Q: A proline sits in a loop between two strands of the target, a bacterial phosphate propanoyltransferase. A 65-residue minibinder is modelled against that site.

Target sequence: MYPSVRPMNSQRFLVEVSARHIHLSEPHCAEIFGKGYELKKIKDLSQPGLFACQETVDIQIGQETLKEIRVVGPLRSRTQIEISRTDAHHLKTDAPLRLSGDLEDSQGCAVIGPQGVANLKEGLITAKRHLHLNPEEAQKLNLKNGQEISIKIKGERELIFHKVTTRVDPSYKAAVHLDTDEGNAAGIKGRGEGEIKTSLRGGRPKAADEAIS

Starting binder: MIDFDDIDLDRVFRAFARFVLRRFNGDEGAIRAHLRNMSDTPLSRYLRRRMYQALDRDELADLLV

What kind of evidence do we have on its mutations?

A: Every structure and outcome is computed, and none is confirmed by experiment. Each variant is built on the running best, initially the starting binder, and compared with it.

Q: Is Phe16 to Leu with Arg22 to His, both in helix 1, likely to gain or lose affinity?

A: Likely to lose it. Phe16 rests on target Ile112, and Arg22 forms salt bridges with target Asp58 and Glu68. Leucine is smaller and histidine mostly uncharged, so either could cost something, but the variant cannot be placed reliably enough to tell.

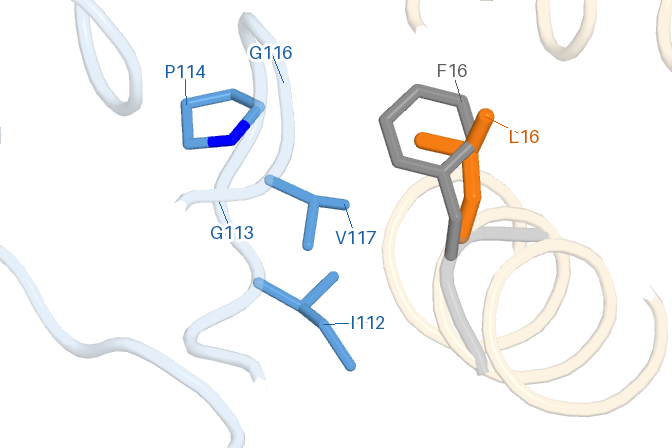
Phe16 to Leu, overlaid on the earlier pose near Ile112 and Pro114, with the old side chain gray, the new one orange and target residues blue. Only one of the repeated predictions is pictured each time, with dashes for its possible hydrogen bonds; the text counts only contacts that most of the models share.

Q: Does Asn37 to Arg, in helix 2, bring stronger binding?

A: No, predicted binding matches the running best. Both side chains only graze target Gln115, so the added charge seems to find no partner.

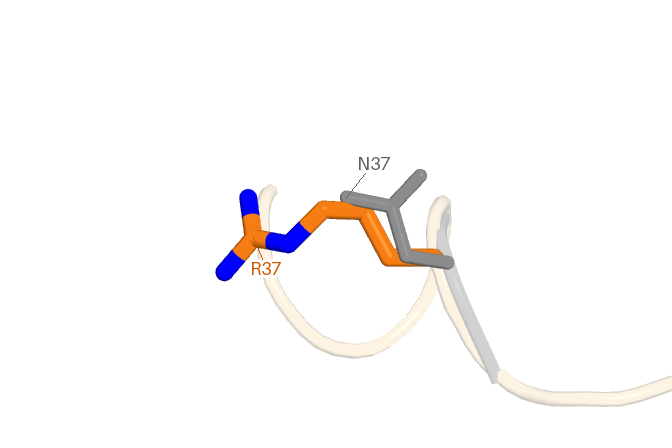
Asn37 to Arg, with no target residue near enough to draw.

Q: How would you categorise Leu43 to Val, in helix 3?

A: Affinity-enhancing in the prediction, so it carries forward. Leucine lies against target Val117, which valine hardly reaches, while binder Leu47 gains contact with target Gly116. The shorter side chain may let the helix settle differently.

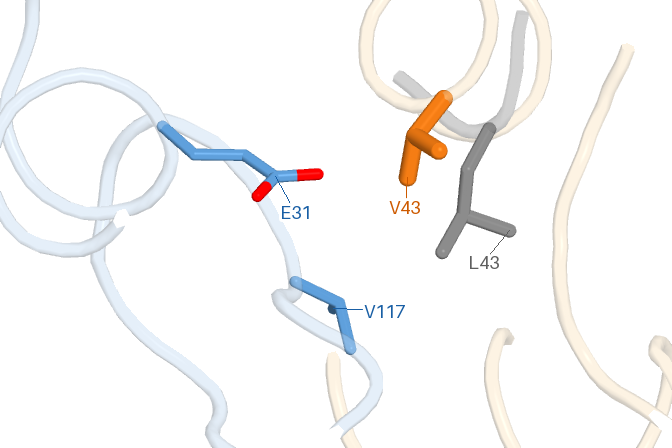
Leu43 to Val, with target Glu31 and Val117.

Q: What is expected of Phe19 to Tyr, in helix 1?

A: Binding is likely comparable. Both rings cover target Val57, Asp58, Ile112, Gly113 and Pro114. The hydroxyl adds a hydrogen bond to the backbone of target Thr56, perhaps only repaying the cost of leaving water.

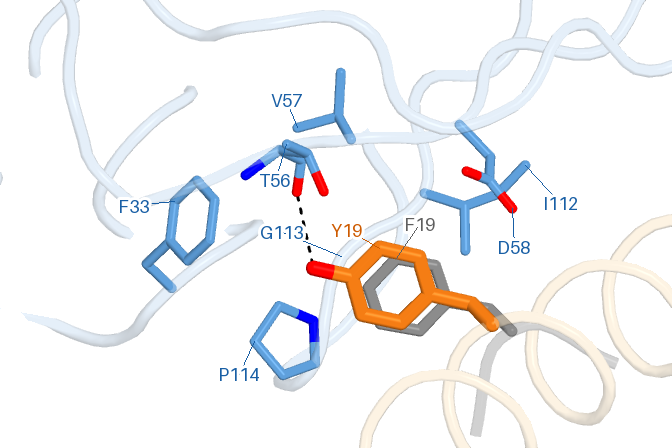
Phe19 to Tyr, with target Thr56, Val57, Ile112 and Pro114.

Q: Which way does binding move with His34 to Lys plus Asn37 to Glu, in helix 2?

A: Predicted binding stays flat. Lysine loses histidine's hydrogen bond to the target Pro114 backbone but lies along Pro114 and Gln115, while position 37 remains peripheral. Elsewhere, hydrogen bonds form with target Thr56 and Glu31 as others vanish, so the changes may cancel.

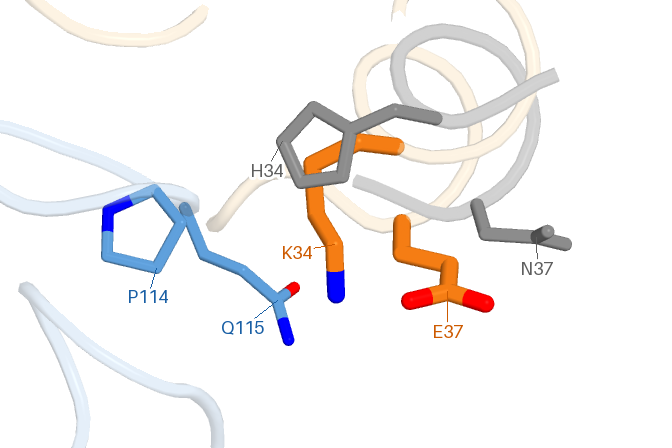
His34 to Lys and Asn37 to Glu, with target Pro114 and Gln115.

Q: Is Ile7 to Leu, in the opening loop, with Arg11 to Ala, in helix 1, worth pursuing?

A: Yes, it is predicted to bind better, and both mutations join the running best. Leu7 leans on target Asn119, where Ile7 by now has no stable contact. Ala11 gives up the backbone hydrogen bond to target Gln60 and most contact with Gln63, which now hydrogen-bonds to binder Asp8. Trimming the arginine may make room, but neither mutation is tested alone.

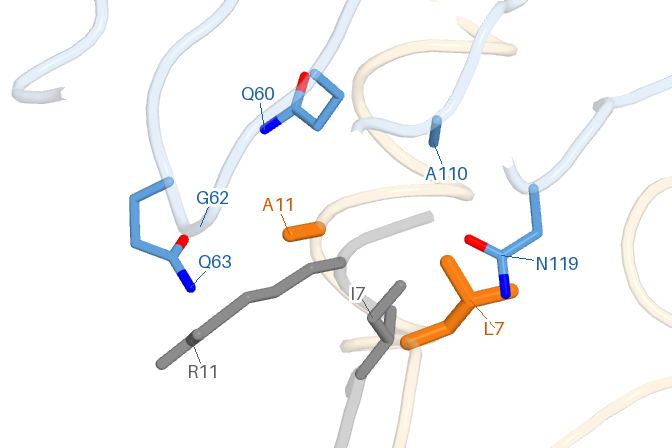
Ile7 to Leu and Arg11 to Ala, with target Gln60, Gln63 and Asn119.

Q: Is Arg18 to Leu, in helix 1, likely to gain or lose affinity?

A: Likely neither. Arginine just brushes target Thr65 and leucine makes no lasting contact, so little appears to be at stake.

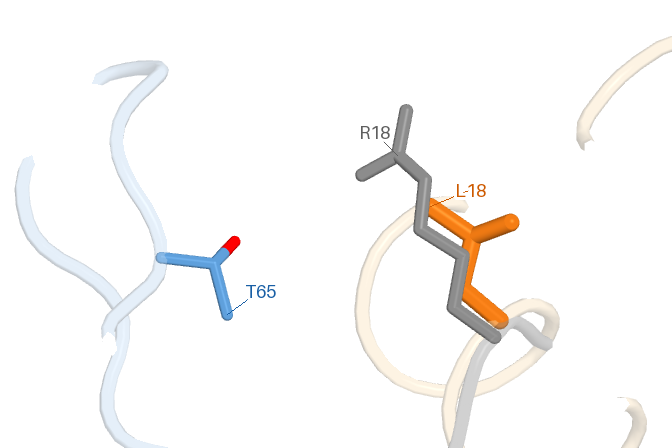
Arg18 to Leu, with target Thr65.

Q: Does Arg23 to Val, further along that helix, strengthen binding?

A: No, modelled binding is about the same. Arginine touches target Pro114 and the shorter valine falls away, which suggests this contact is dispensable.

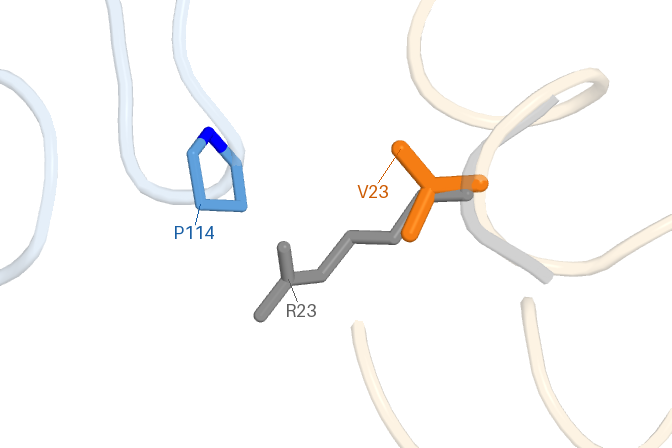
Arg23 to Val, with target Pro114.

Q: What category fits Arg14 to His, also in helix 1?

A: Affinity-neutral, as computed. Arginine's hydrogen bond to target Gln63 disappears, and histidine finds no regular partner. A bond from a flexible side chain often adds little, since water can replace it.

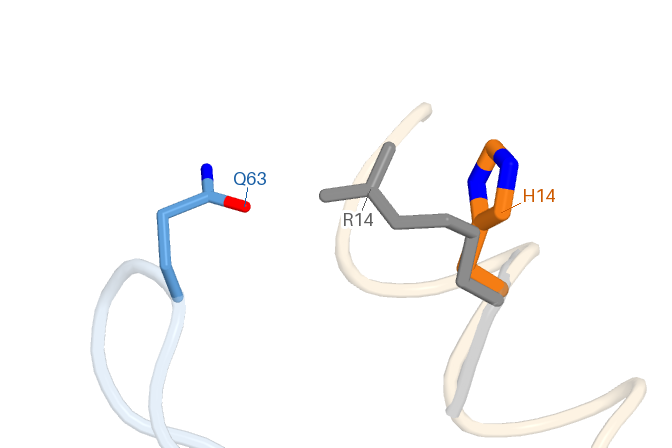
Arg14 to His, with target Gln63.

Q: What is the expected outcome of His34 to Asn, in helix 2?

A: Likely improved binding, and it becomes the running best. Asparagine keeps both the packing on target Pro114 and the hydrogen bond to its backbone. Nearby, binder Ser39 gains packing and a hydrogen bond at target Glu31 and pairs backbone to backbone with target Gln115, though binder Ala15 leaves target Ile112. The compact amide may let the Ser39 loop seat better.

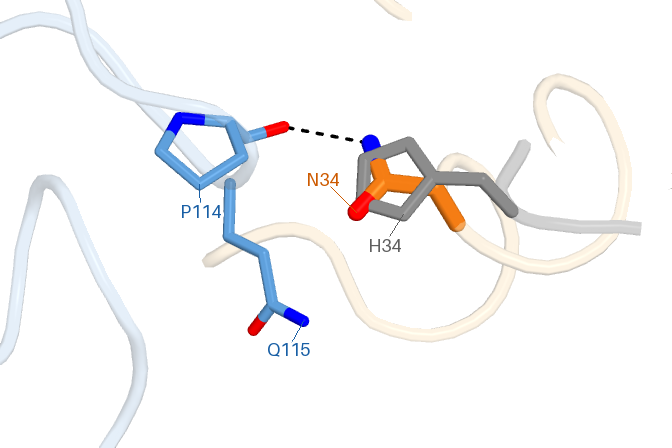
His34 to Asn, with target Pro114 and Gln115.

Q: Where does binding go with Asp5 to Glu, in the opening loop?

A: Nowhere, in the prediction. The charge is preserved, and neither residue stays in touch with the target.

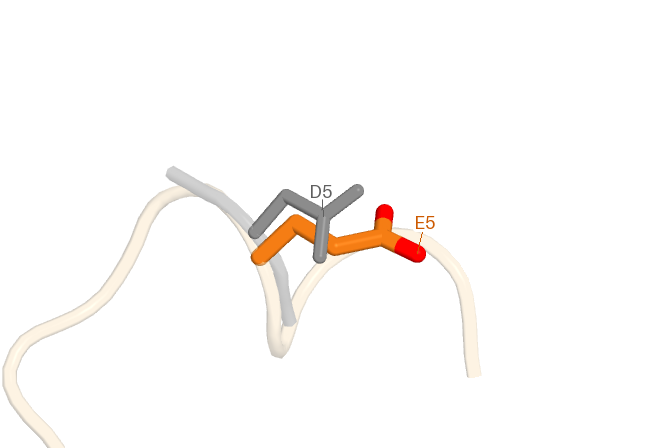
Asp5 to Glu, with no target residue within drawing range.

Q: Is Phe16 to Ala, in helix 1, worth pursuing?

A: No, it is predicted to bind far worse. The ring spans target Ile112 and Pro114, whereas alanine scarcely meets Gly113. Binder Asn34 also loses its packing on Pro114. Removing the ring probably leaves a hole in the hydrophobic centre of the interface.

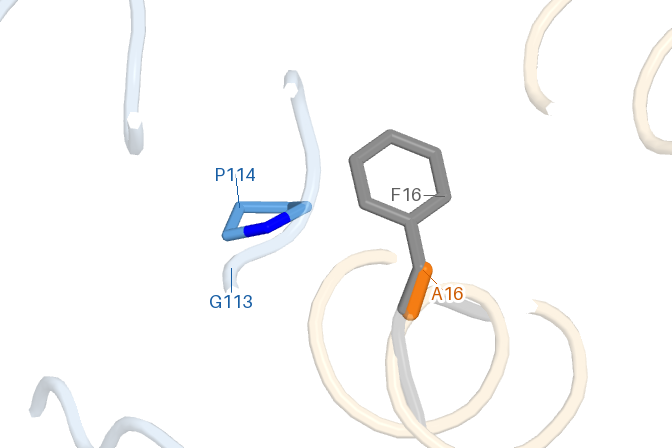
Phe16 to Ala, with the old binder overlaid on the new pose near target Gly113 and Pro114.

Q: Should Ser39 to Thr, in the loop after helix 2, gain or lose affinity?

A: Affinity probably holds. Threonine retains the hydroxyl and the hydrogen bonds to the backbones of target Glu31 and Gln115. It adds packing on Gln115, with no evident benefit.

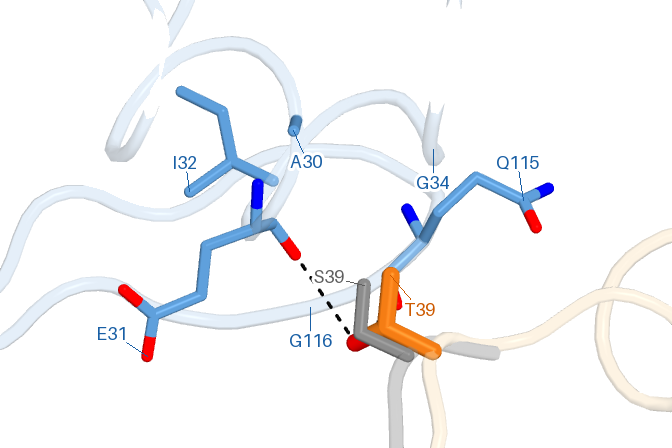
Ser39 to Thr, with target Glu31 and Gln115.

Q: Does Asp6 to Trp with Leu7 to Met, in the opening loop, bring stronger binding?

A: No, predicted binding is level with the running best. Asp6 only skims target Lys121, and tryptophan finds no settled contact. Met7 trades leucine's packing on target Asn119 for a faint touch on Gln63, suggesting this loop is forgiving.

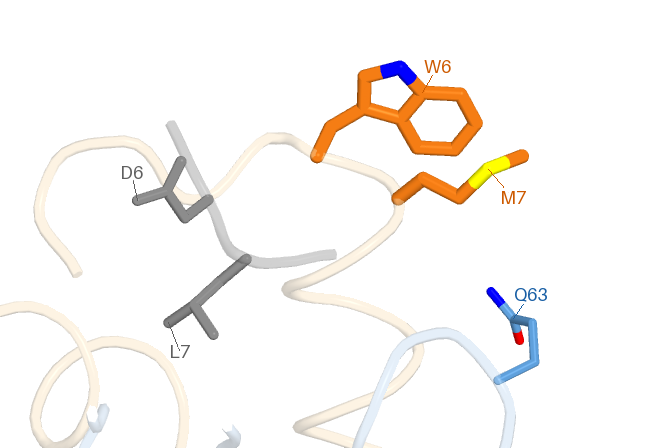
Asp6 to Trp and Leu7 to Met, with the old binder overlaid on the new pose near target Gln63.

Q: How would you class two loop mutations together, Asp8 to Ile and Ser39 to Tyr?

A: Strongly affinity-reducing, by prediction. No trustworthy pose emerges, so any reason is inferred. Isoleucine cannot replace Asp8's hydrogen bond to target Gln63, and tyrosine may be too bulky for serine's place against target Glu31 and Gln115. Either or both could be responsible.

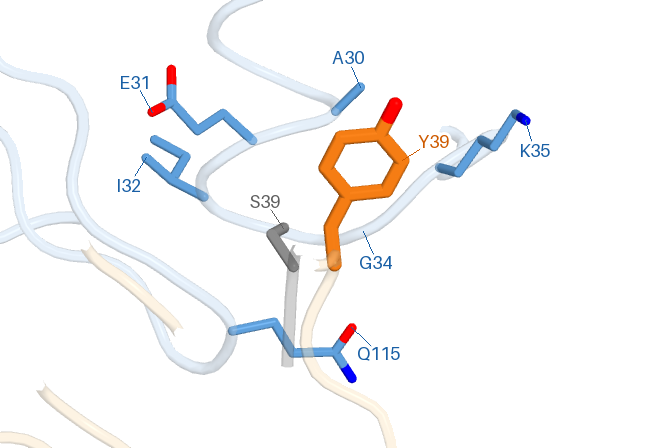
Ser39 to Tyr, overlaid on the earlier pose near target Glu31 and Gln115.

Q: What is expected of Ala15 to His, in helix 1, with Asn34 to Ser, in helix 2?

A: Binding is likely much impaired. His15 keeps alanine's contact with target Gln60 and adds Thr65. Ser34 still bonds to the target Pro114 backbone and gains hydrogen bonds to Gln115, but stops packing on the proline. Crowding at 15 or lost packing at 34 might contribute, though the contacts don't explain so large a drop.

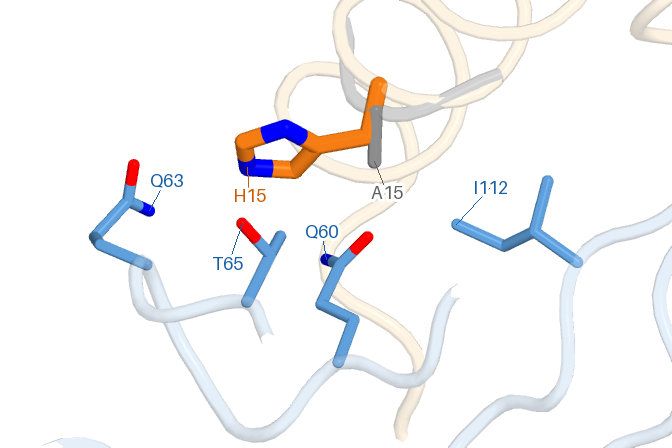
Ala15 to His, with target Gln60, Thr65 and Ile112.

Q: Which direction does binding take with Asn34 to Val plus Asn37 to Ser, in helix 2?

A: Steeply downward, in the model. Valine's side chain cannot hydrogen-bond, and it leaves target Pro114 for Gln115, to which Ser37 now bonds. Binder Phe16 also loses Pro114, and binder Ser39 loses target Glu31. Position 37 tolerates other residues, which points toward Val34 without isolating it.

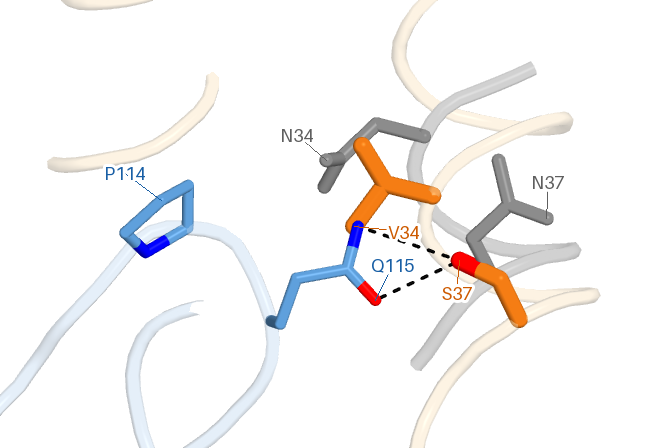
Asn34 to Val and Asn37 to Ser, with target Pro114 and Gln115.

Q: Is Phe16 to Leu worth pursuing by itself?

A: No, it is predicted to bind worse. Leucine holds target Ile112 but loses Pro114, and new contacts elsewhere with target Lys121, Gln115 and Val117 do not compensate. The penalty is milder than alanine's, consistent with a partly filled space.

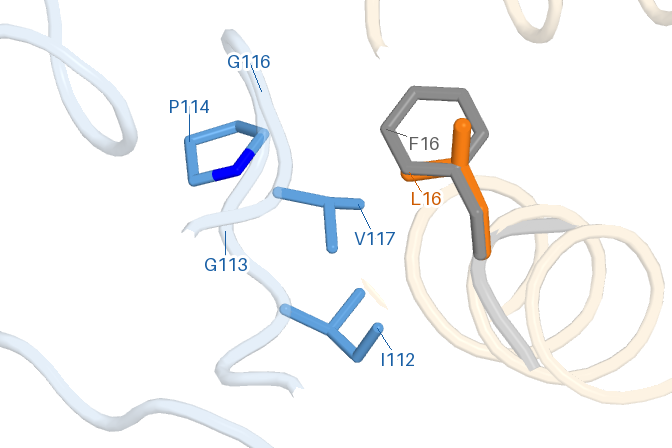
Phe16 to Leu, with target Ile112, Pro114 and Val117.

Q: Which design is best overall?

A: The one carrying Ile7 to Leu, Arg11 to Ala, His34 to Asn and Leu43 to Val. It is predicted to bind far better than the start, with a confidently modelled interface.

Final binder: MIDFDDLDLDAVFRAFARFVLRRFNGDEGAIRANLRNMSDTPVSRYLRRRMYQALDRDELADLLV

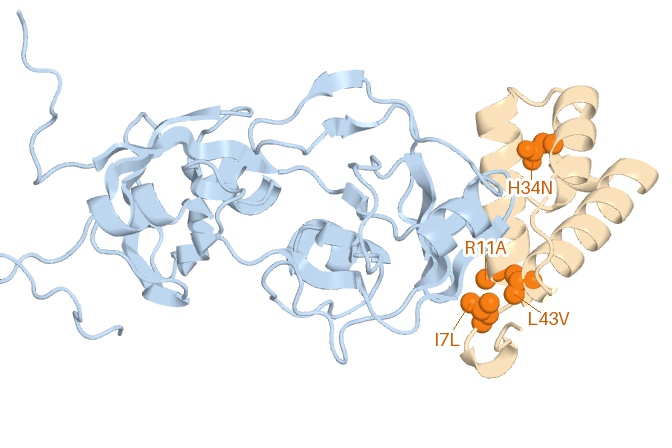
The final complex, with the target pale blue, the binder pale orange and side chains that differ from the start as orange spheres.

Q: What does this target want from a binder?

A: The predictions favor aromatic cover around target Ile112 and Pro114, from phenylalanine at binder position 16 and phenylalanine or tyrosine at 19. They favor asparagine at 34, packing on Pro114 and bonding to its backbone, and a small hydroxyl residue at 39 against target Glu31 and Gln115. Valine is preferred to leucine at 43, and Leu7 with Ala11 is favored as a pair.

Binder Val12 and Leu47 rest on target Val117, though neither is varied. Arg22's salt bridges and Asp8's hydrogen bond look worth keeping, but are changed only in pairs. Positions 5, 6, 14, 18, 23 and 37 tolerate the substitutions tried.

The clearest thing to avoid is a smaller residue at 16. Bulk at 15 or 39, and serine or valine at 34, are suspect on the evidence of paired mutations alone.